The target is a PRD domain-containing protein from Selenomonas, possibly a single domain of it. The site is a largely helical surface with adjoining loops, mixing acidic, basic and nonpolar side chains.

Target sequence: MMLDAQFDVDMPEDEAGFIAMHLIDAQLDLKQPMADKILHLIEEISNIVRRTCGIEFDKDSLPYYRFVTHLKFFAQRMFSGVNPPQDDVDEEMEAMVQKKYQRAHECVEKIAAFLARKYRYAVSGDEQFYLMIHIAKIIRKSQE

Starting nanobody: EVQLVESGGGLVQAGGSLRLSCVASGITLGSWPNAWYRQPPGNERDWVATIGTTLTVYADSVKGRFTVSRDNAKNTLYLQMNSLEPEDTATYYCWDAKKGIWGQGTLVTVSS

A model of the two together, with the target as the first chain:
Amino acid sequence: MMLDAQFDVDMPEDEAGFIAMHLIDAQLDLKQPMADKILHLIEEISNIVRRTCGIEFDKDSLPYYRFVTHLKFFAQRMFSGVNPPQDDVDEEMEAMVQKKYQRAHECVEKIAAFLARKYRYAVSGDEQFYLMIHIAKIIRKSQE
Amino acid sequence: EVQLVESGGGLVQAGGSLRLSCVASGITLGSWPNAWYRQPPGNERDWVATIGTTLTVYADSVKGRFTVSRDNAKNTLYLQMNSLEPEDTATYYCWDAKKGIWGQGTLVTVSS
Repeated sequence: MMLDAQFDVDMPEDEAGFIAMHLIDAQLDLKQPMADKILHLIEEISNIVRRTCGIEFDKDSLPYYRFVTHLKFFAQRMFSGVNPPQDDVDEEMEAMVQKKYQRAHECVEKIAAFLARKYRYAVSGDEQFYLMIHIAKIIRKSQE
Repeated sequence: EVQLVESGGGLVQAGGSLRLSCVASGITLGSWPNAWYRQPPGNERDWVATIGTTLTVYADSVKGRFTVSRDNAKNTLYLQMNSLEPEDTATYYCWDAKKGIWGQGTLVTVSS
């Protein structure tokens, strides 16, 4: 069943919710309950990153904006049942990145386990790889 | 060419045990997470257990009764299921994160 288009979604007025809702609404053709589910998932994943990596987000930074944007598209695919993207990422590069960014790798494994447990969603290696890259950049930014 | 083949399912009485196997071909297990899922009759597929590189985790409903493991020499994922209950009746699926692929499933029926 195709989703009905519904762009007339109330925007939250607070600054923290404004950026996330703005990104979500610009890309979604969904009812208000779907936008709320996506926002909630972004919050849940962000909390796992913060706690696991022991960091604070710089919410004005480009890495944070890109991380949230990536989570939005990820959540949209997850809740809409769209197949995960497949990528040609070289196996040697994947292994190298996993080894180089072990903190991000641990964090992504916790995120994947959380999504499997709560949402019954099987996060593919390609999805975990790209999450790991974004989280690695967040960790790097937090150390500046 | 890449495939996962589950085996070891069957009919067992409540309180019994089964060991499921999932043999991978065309891919080497171990560098990305592997998992077991199950689909009870008339229900959606549900997560059972994940074995990753940094963690091993279980659904609350199977914790303490089920154990996931991998044998790299045999390229095989296992699920040891003990103290089986009728609610464990389902088709069990092996999953590989690297390729995002599923096995065909093996049926486990637990009779009371």

All structures here are modeled, so read every effect on binding as a prediction, not a measurement. Numbering runs sequentially along each chain, without an antibody scheme.

Initially, the nanobody's CDR1 sets Trp32 among target Glu94, Gln98, Gly125, Gln128 and Phe129, while CDR2 lies along the helix carrying target Glu109. CDR3 covers target Ala122 to Gly125, and acidic framework residues pair with target Arg117 and Arg120. Each variant is made from and compared with the incumbent, the best design so far.

Q: What does Thr54→Lys/Trp95→Ile do to the starting nanobody?

A: Predicted binding is much weaker, so the start remains the incumbent. Binder Thr54 hydrogen-bonds to target Glu109, and binder Trp95 rests on target Ala122, Val123 and Ser124. Losing the hydroxyl, the broad ring or both may be responsible, but the variant cannot be placed reliably on the target.

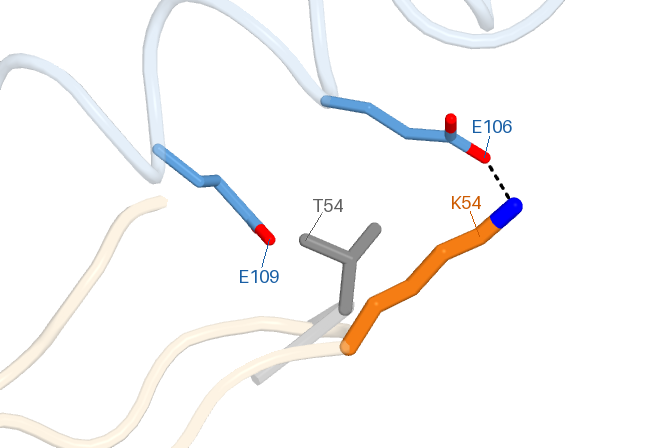
Thr54→Lys beside target Glu106 and Glu109, with the old side chain gray, the new one orange and target residues blue. These views use one predicted model apiece and draw its polar contacts as dashes; some don't hold up in repeat predictions, and the text doesn't count them.

Q: How does Thr53→Lys/Thr54→Met, in CDR2, fare?

A: Computed binding goes down, and the pair is dropped. Both positions keep their backbone hydrogen bonds to target Glu109, but the threonines' side-chain bonds to target His105 and Glu109 disappear. The methionine's added contact with His105 apparently does not make up for them.

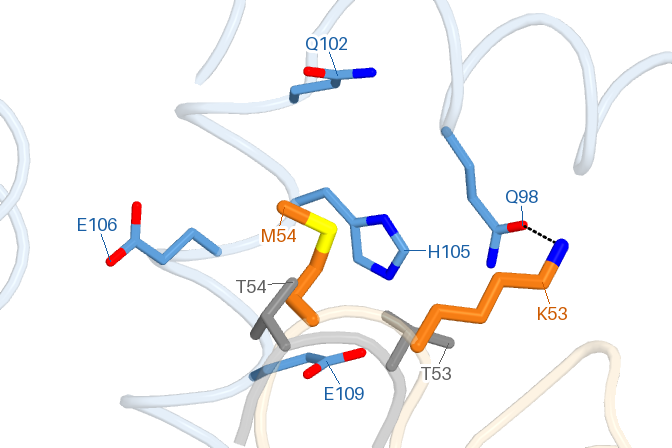
Thr53→Lys/Thr54→Met with target Gln98, Gln102, His105, Glu106 and Glu109.

Q: What follows from Thr53→Tyr/Gly100→Arg?

A: This variant is predicted to bind more weakly and is not kept. In CDR3, Arg100 gains a salt bridge to target Asp126 and a hydrogen bond to the backbone of target Pro84. However, binder Tyr53 lacks threonine's side-chain bonds to target His105 and Glu109, and binder Trp95 loses contact with target Val123. These losses may outweigh the gains.

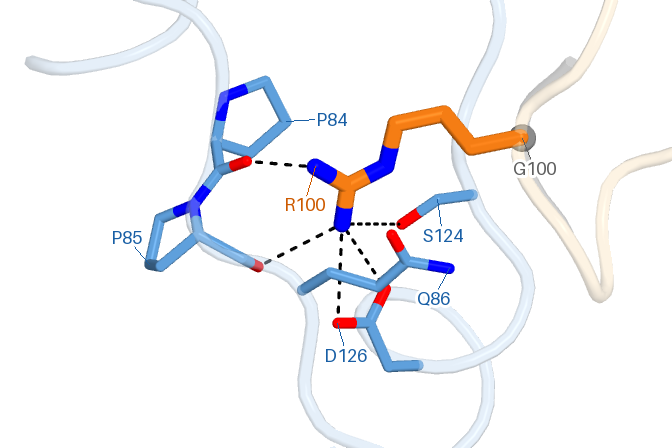
Gly100→Arg with target Pro84, Gln86, Ser124 and Asp126.

Q: What about Leu55→Tyr/Trp95→Val/Ala97→Asn?

A: Computed binding falls sharply, leaving the incumbent in place. Originally, Leu55 in CDR2 lies against target Glu109 and Lys110, and Ala97 in CDR3 bonds backbone to backbone with target Gly125. The variant yields no dependable bound structure, and the three effects cannot be separated.

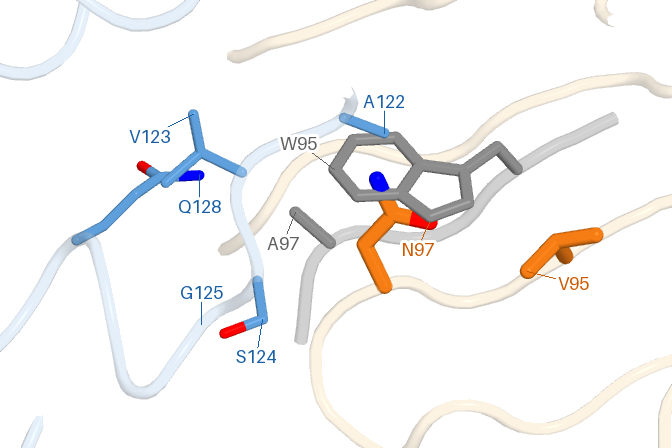
Trp95→Val/Ala97→Asn near target Ala122 to Gly125 and Gln128.

Q: What does Trp95→Met do alone?

A: Predicted binding is far weaker, and the substitution is rejected. No trustworthy complex emerges, but here the cause is a single position. Methionine is hydrophobic yet narrow and flexible, so the target's Ala122 to Ser124 loop probably needs the wide, flat face of tryptophan.

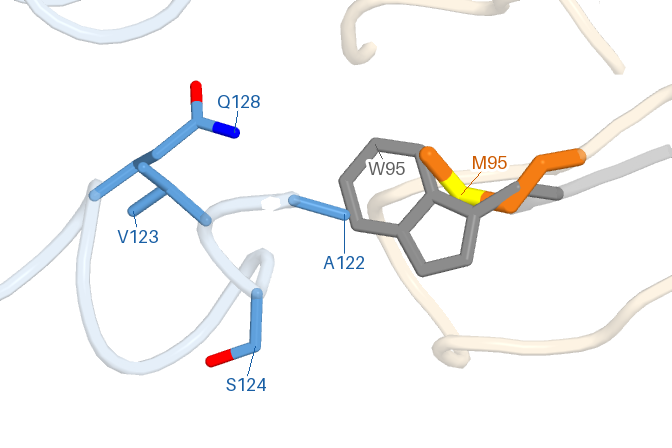
Trp95→Met with target Ala122, Val123, Ser124 and Gln128.

Q: How does Ser31→Arg/Ala97→Ser compare?

A: It is predicted to bind much more weakly and is discarded. The backbone bonds to target Gln98 and Gly125 survive, and Arg31 in CDR1 adds contact with target Ala95. The contacts do not explain this decline.

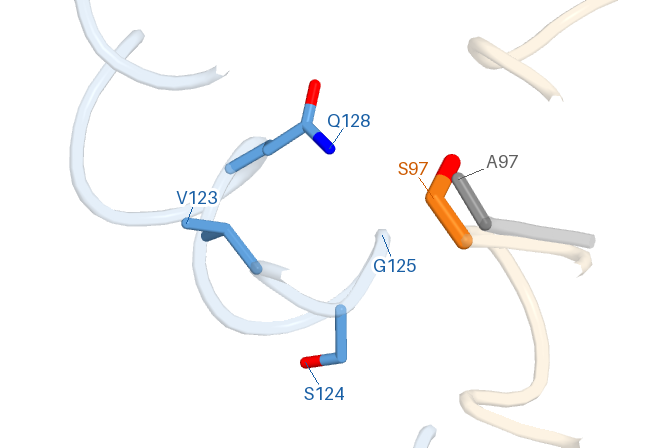
Ala97→Ser with target Val123, Ser124, Gly125 and Gln128.

Q: What happens with Pro33→His, in CDR1?

A: Computed binding drops steeply, so proline stays. Its ring fits against target Glu109 and Gln128, whereas histidine exchanges that packing for a hydrogen bond to Gln128. This spot seems to suit a compact nonpolar side chain better than a larger polar one.

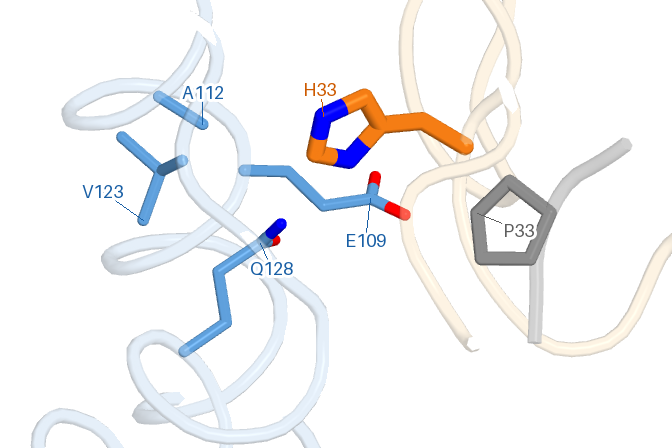
Pro33→His among target Glu109, Ala112, Val123 and Gln128.

Q: What is the effect of Leu55→Arg/Ala97→Trp?

A: Predicted binding is much weaker, and the start is retained. The variant has no credible placement, so explanations are tentative. Arginine brings positive charge to where leucine meets target Lys110, and tryptophan may crowd the close backbone approach to target Gly125.

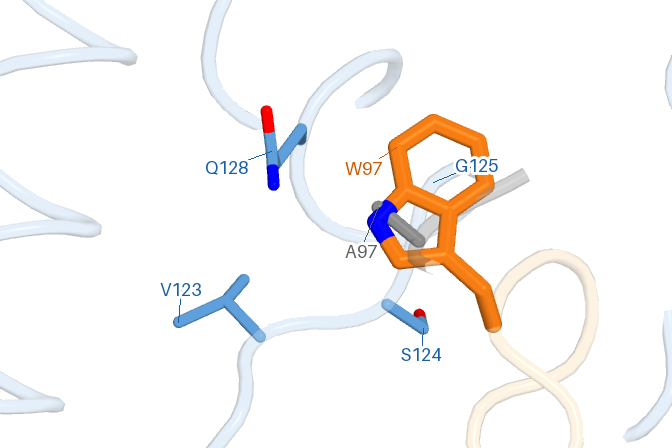
Ala97→Trp beside target Val123, Ser124, Gly125 and Gln128.

Q: Where does Pro33→Val/Val57→Ala/Lys98→Thr lead?

A: Computed binding goes up, making this the incumbent. Binder Val33, small and nonpolar, keeps proline's contact with target Glu109, though not Gln128. Position 57 only grazes target Ala113 either way, and Thr98 in CDR3 gives up lysine's salt bridges to target Glu91 and Glu94.

Elsewhere, binder Trp32 reaches target Met132 and binder Tyr58 gains a backbone hydrogen bond to target Arg117, while binder Thr53 loses its bond to target His105. The nanobody may be settling into a better fit, but no single substitution can take the credit.

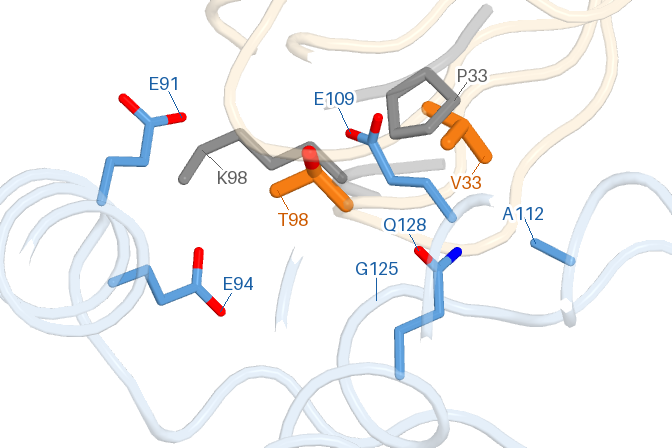
Pro33→Val/Lys98→Thr with target Glu91, Glu94, Glu109, Ala112, Gly125 and Gln128.

Q: What does Thr53→Lys do in this background?

A: The variant is predicted to bind more tightly and becomes the incumbent. Lysine preserves the contact with target His105 and the backbone bond to target Glu109, and its long side chain adds a hydrogen bond to target Gln98. In the earlier pairing with Thr54→Met, that bond is absent and both threonines' side-chain bonds are lost, which may explain the different outcome.

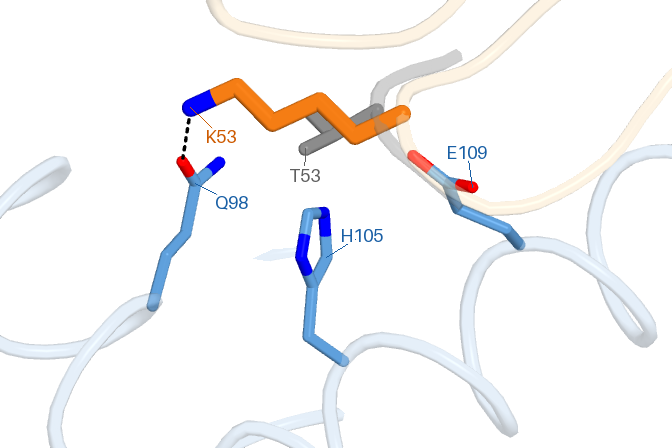
Thr53→Lys with target Gln98, His105 and Glu109.

Q: How does the nanobody respond to Leu55→Phe?

A: Computed binding goes far down, and leucine is kept. The ring still meets target Glu109 but trades target Lys110 for Ala113. In the framework, Asp60 loses its salt bridge to target Arg117, while Asp46 and Trp102 lose packing against target Arg120 and Ala122, respectively. The bulkier side chain may tilt the whole nanobody.

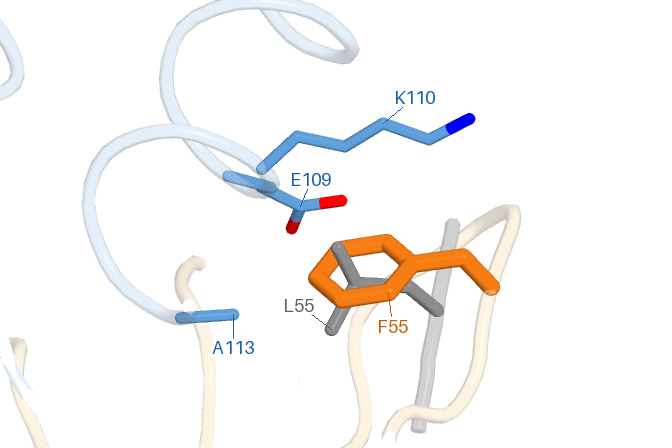
Leu55→Phe with target Glu109, Lys110 and Ala113.

Q: And Tyr58→Phe, in CDR2?

A: Predicted binding is essentially unchanged, and the incumbent keeps tyrosine. Either residue bonds to target Arg117 through its backbone, so the hydroxyl appears to contribute little.

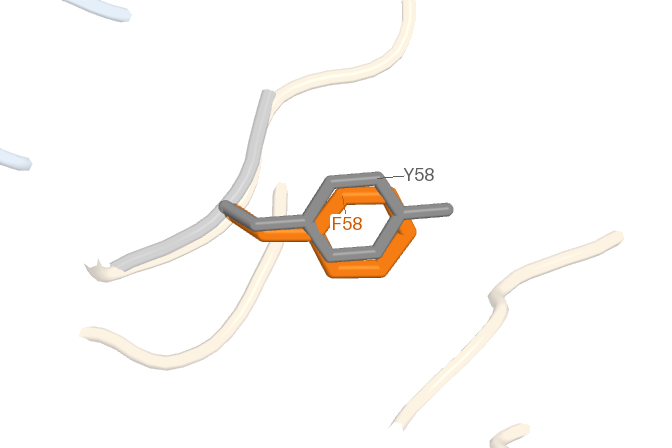
Tyr58→Phe, with no target residue near enough to be drawn.

Q: What comes of Leu55→Asn/Trp95→Met?

A: The pair is predicted to bind far more weakly and is set aside. Its position on the target is too uncertain to read contacts from. Removing tryptophan from the target's Ala122 to Ser124 loop is already very costly alone in the starting design, so this says little about asparagine.

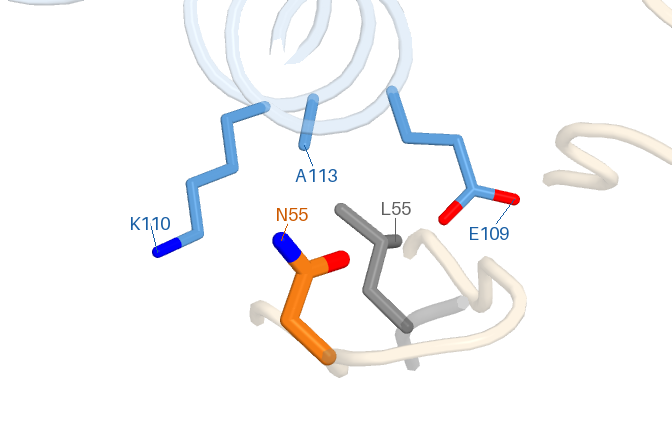
Leu55→Asn near target Glu109, Lys110 and Ala113.

Q: How does Lys53→Thr/Leu55→Ile turn out?

A: Predicted binding is weaker, so the incumbent stands. Threonine forfeits the hydrogen bond to target Gln98, consistent with lysine's earlier gain. Isoleucine touches target Glu109 and Lys110 as leucine does, while binder Asp46 loses packing against target Arg120. The reversion could account for the decline, leaving isoleucine's effect unclear.

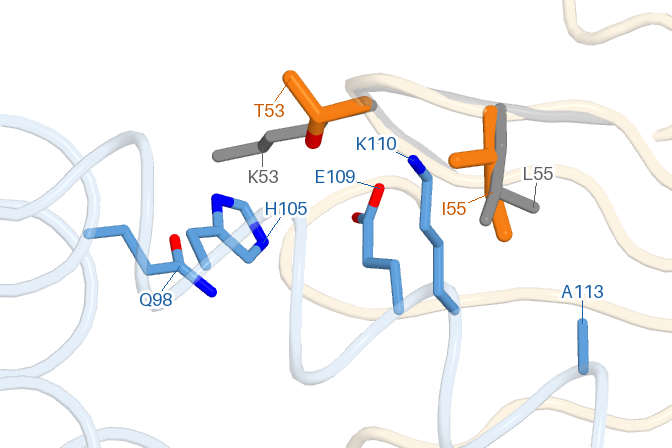
Lys53→Thr/Leu55→Ile with target Gln98, His105, Glu109, Lys110 and Ala113.

Q: What results from Ser31→Ile/Gly100→Ala?

A: Predicted binding is stronger, and both substitutions are kept. Binder Ile31 retains the backbone bond to target Gln98 and adds packing against target Glu91, plausibly along its nonpolar stem. Binder Ala100 only brushes target Gln86 and Ser124, and binder Leu55 gains contact with target Ala113. Extra packing may be the reason, though neither substitution is tested alone.

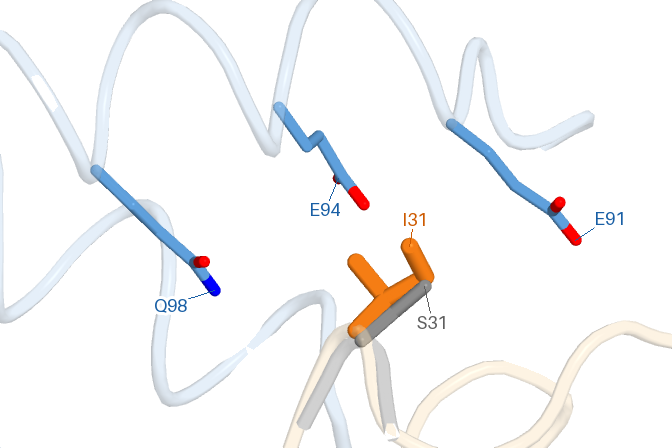
Ser31→Ile with target Glu91, Glu94 and Gln98.

This incumbent is the best design overall. It carries Ser31→Ile/Pro33→Val/Thr53→Lys/Val57→Ala/Lys98→Thr/Gly100→Ala and is predicted to bind much more tightly than the start, with a confidently modeled interface.

Final nanobody: EVQLVESGGGLVQAGGSLRLSCVASGITLGIWVNAWYRQPPGNERDWVATIGKTLTAYADSVKGRFTVSRDNAKNTLYLQMNSLEPEDTATYYCWDATKAIWGQGTLVTVSS

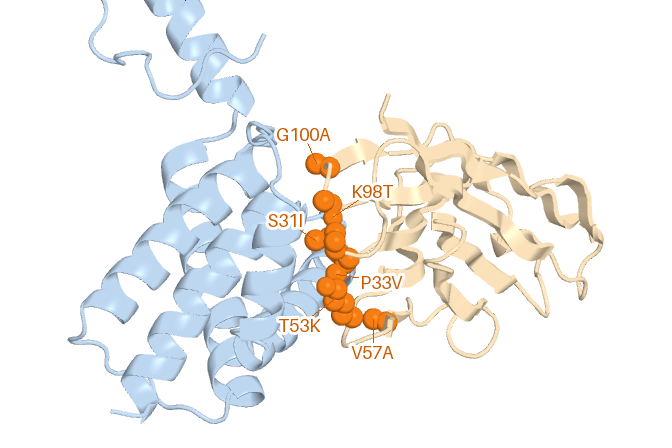
The whole final complex, with the target pale blue, the binder pale orange and side chains that differ from the start as orange spheres.

The predictions favor a binder with two broad aromatic anchors: Trp95 on the target's Ala122 to Ser124 loop, and Trp32, never varied, against the helices bearing target Gln98, Phe129 and Met132. Along the target's Glu109 helix, they favor a compact nonpolar residue at binder position 33, lysine at 53 reaching to target Gln98, a hydrogen-bonding threonine at 54 and leucine at 55. The best model also has isoleucine at 31, a small alanine at 97 beside target Gly125, and framework Asp46 and Asp60 paired with target Arg120 and Arg117.

They argue against replacing binder Trp95, and against histidine at 33 or phenylalanine at 55. Changes at 54 and 97 also fare poorly, though only tested alongside others. Salt bridges from CDR3 are no sure guide to predicted binding, since one variant gains one and declines while another loses them and improves.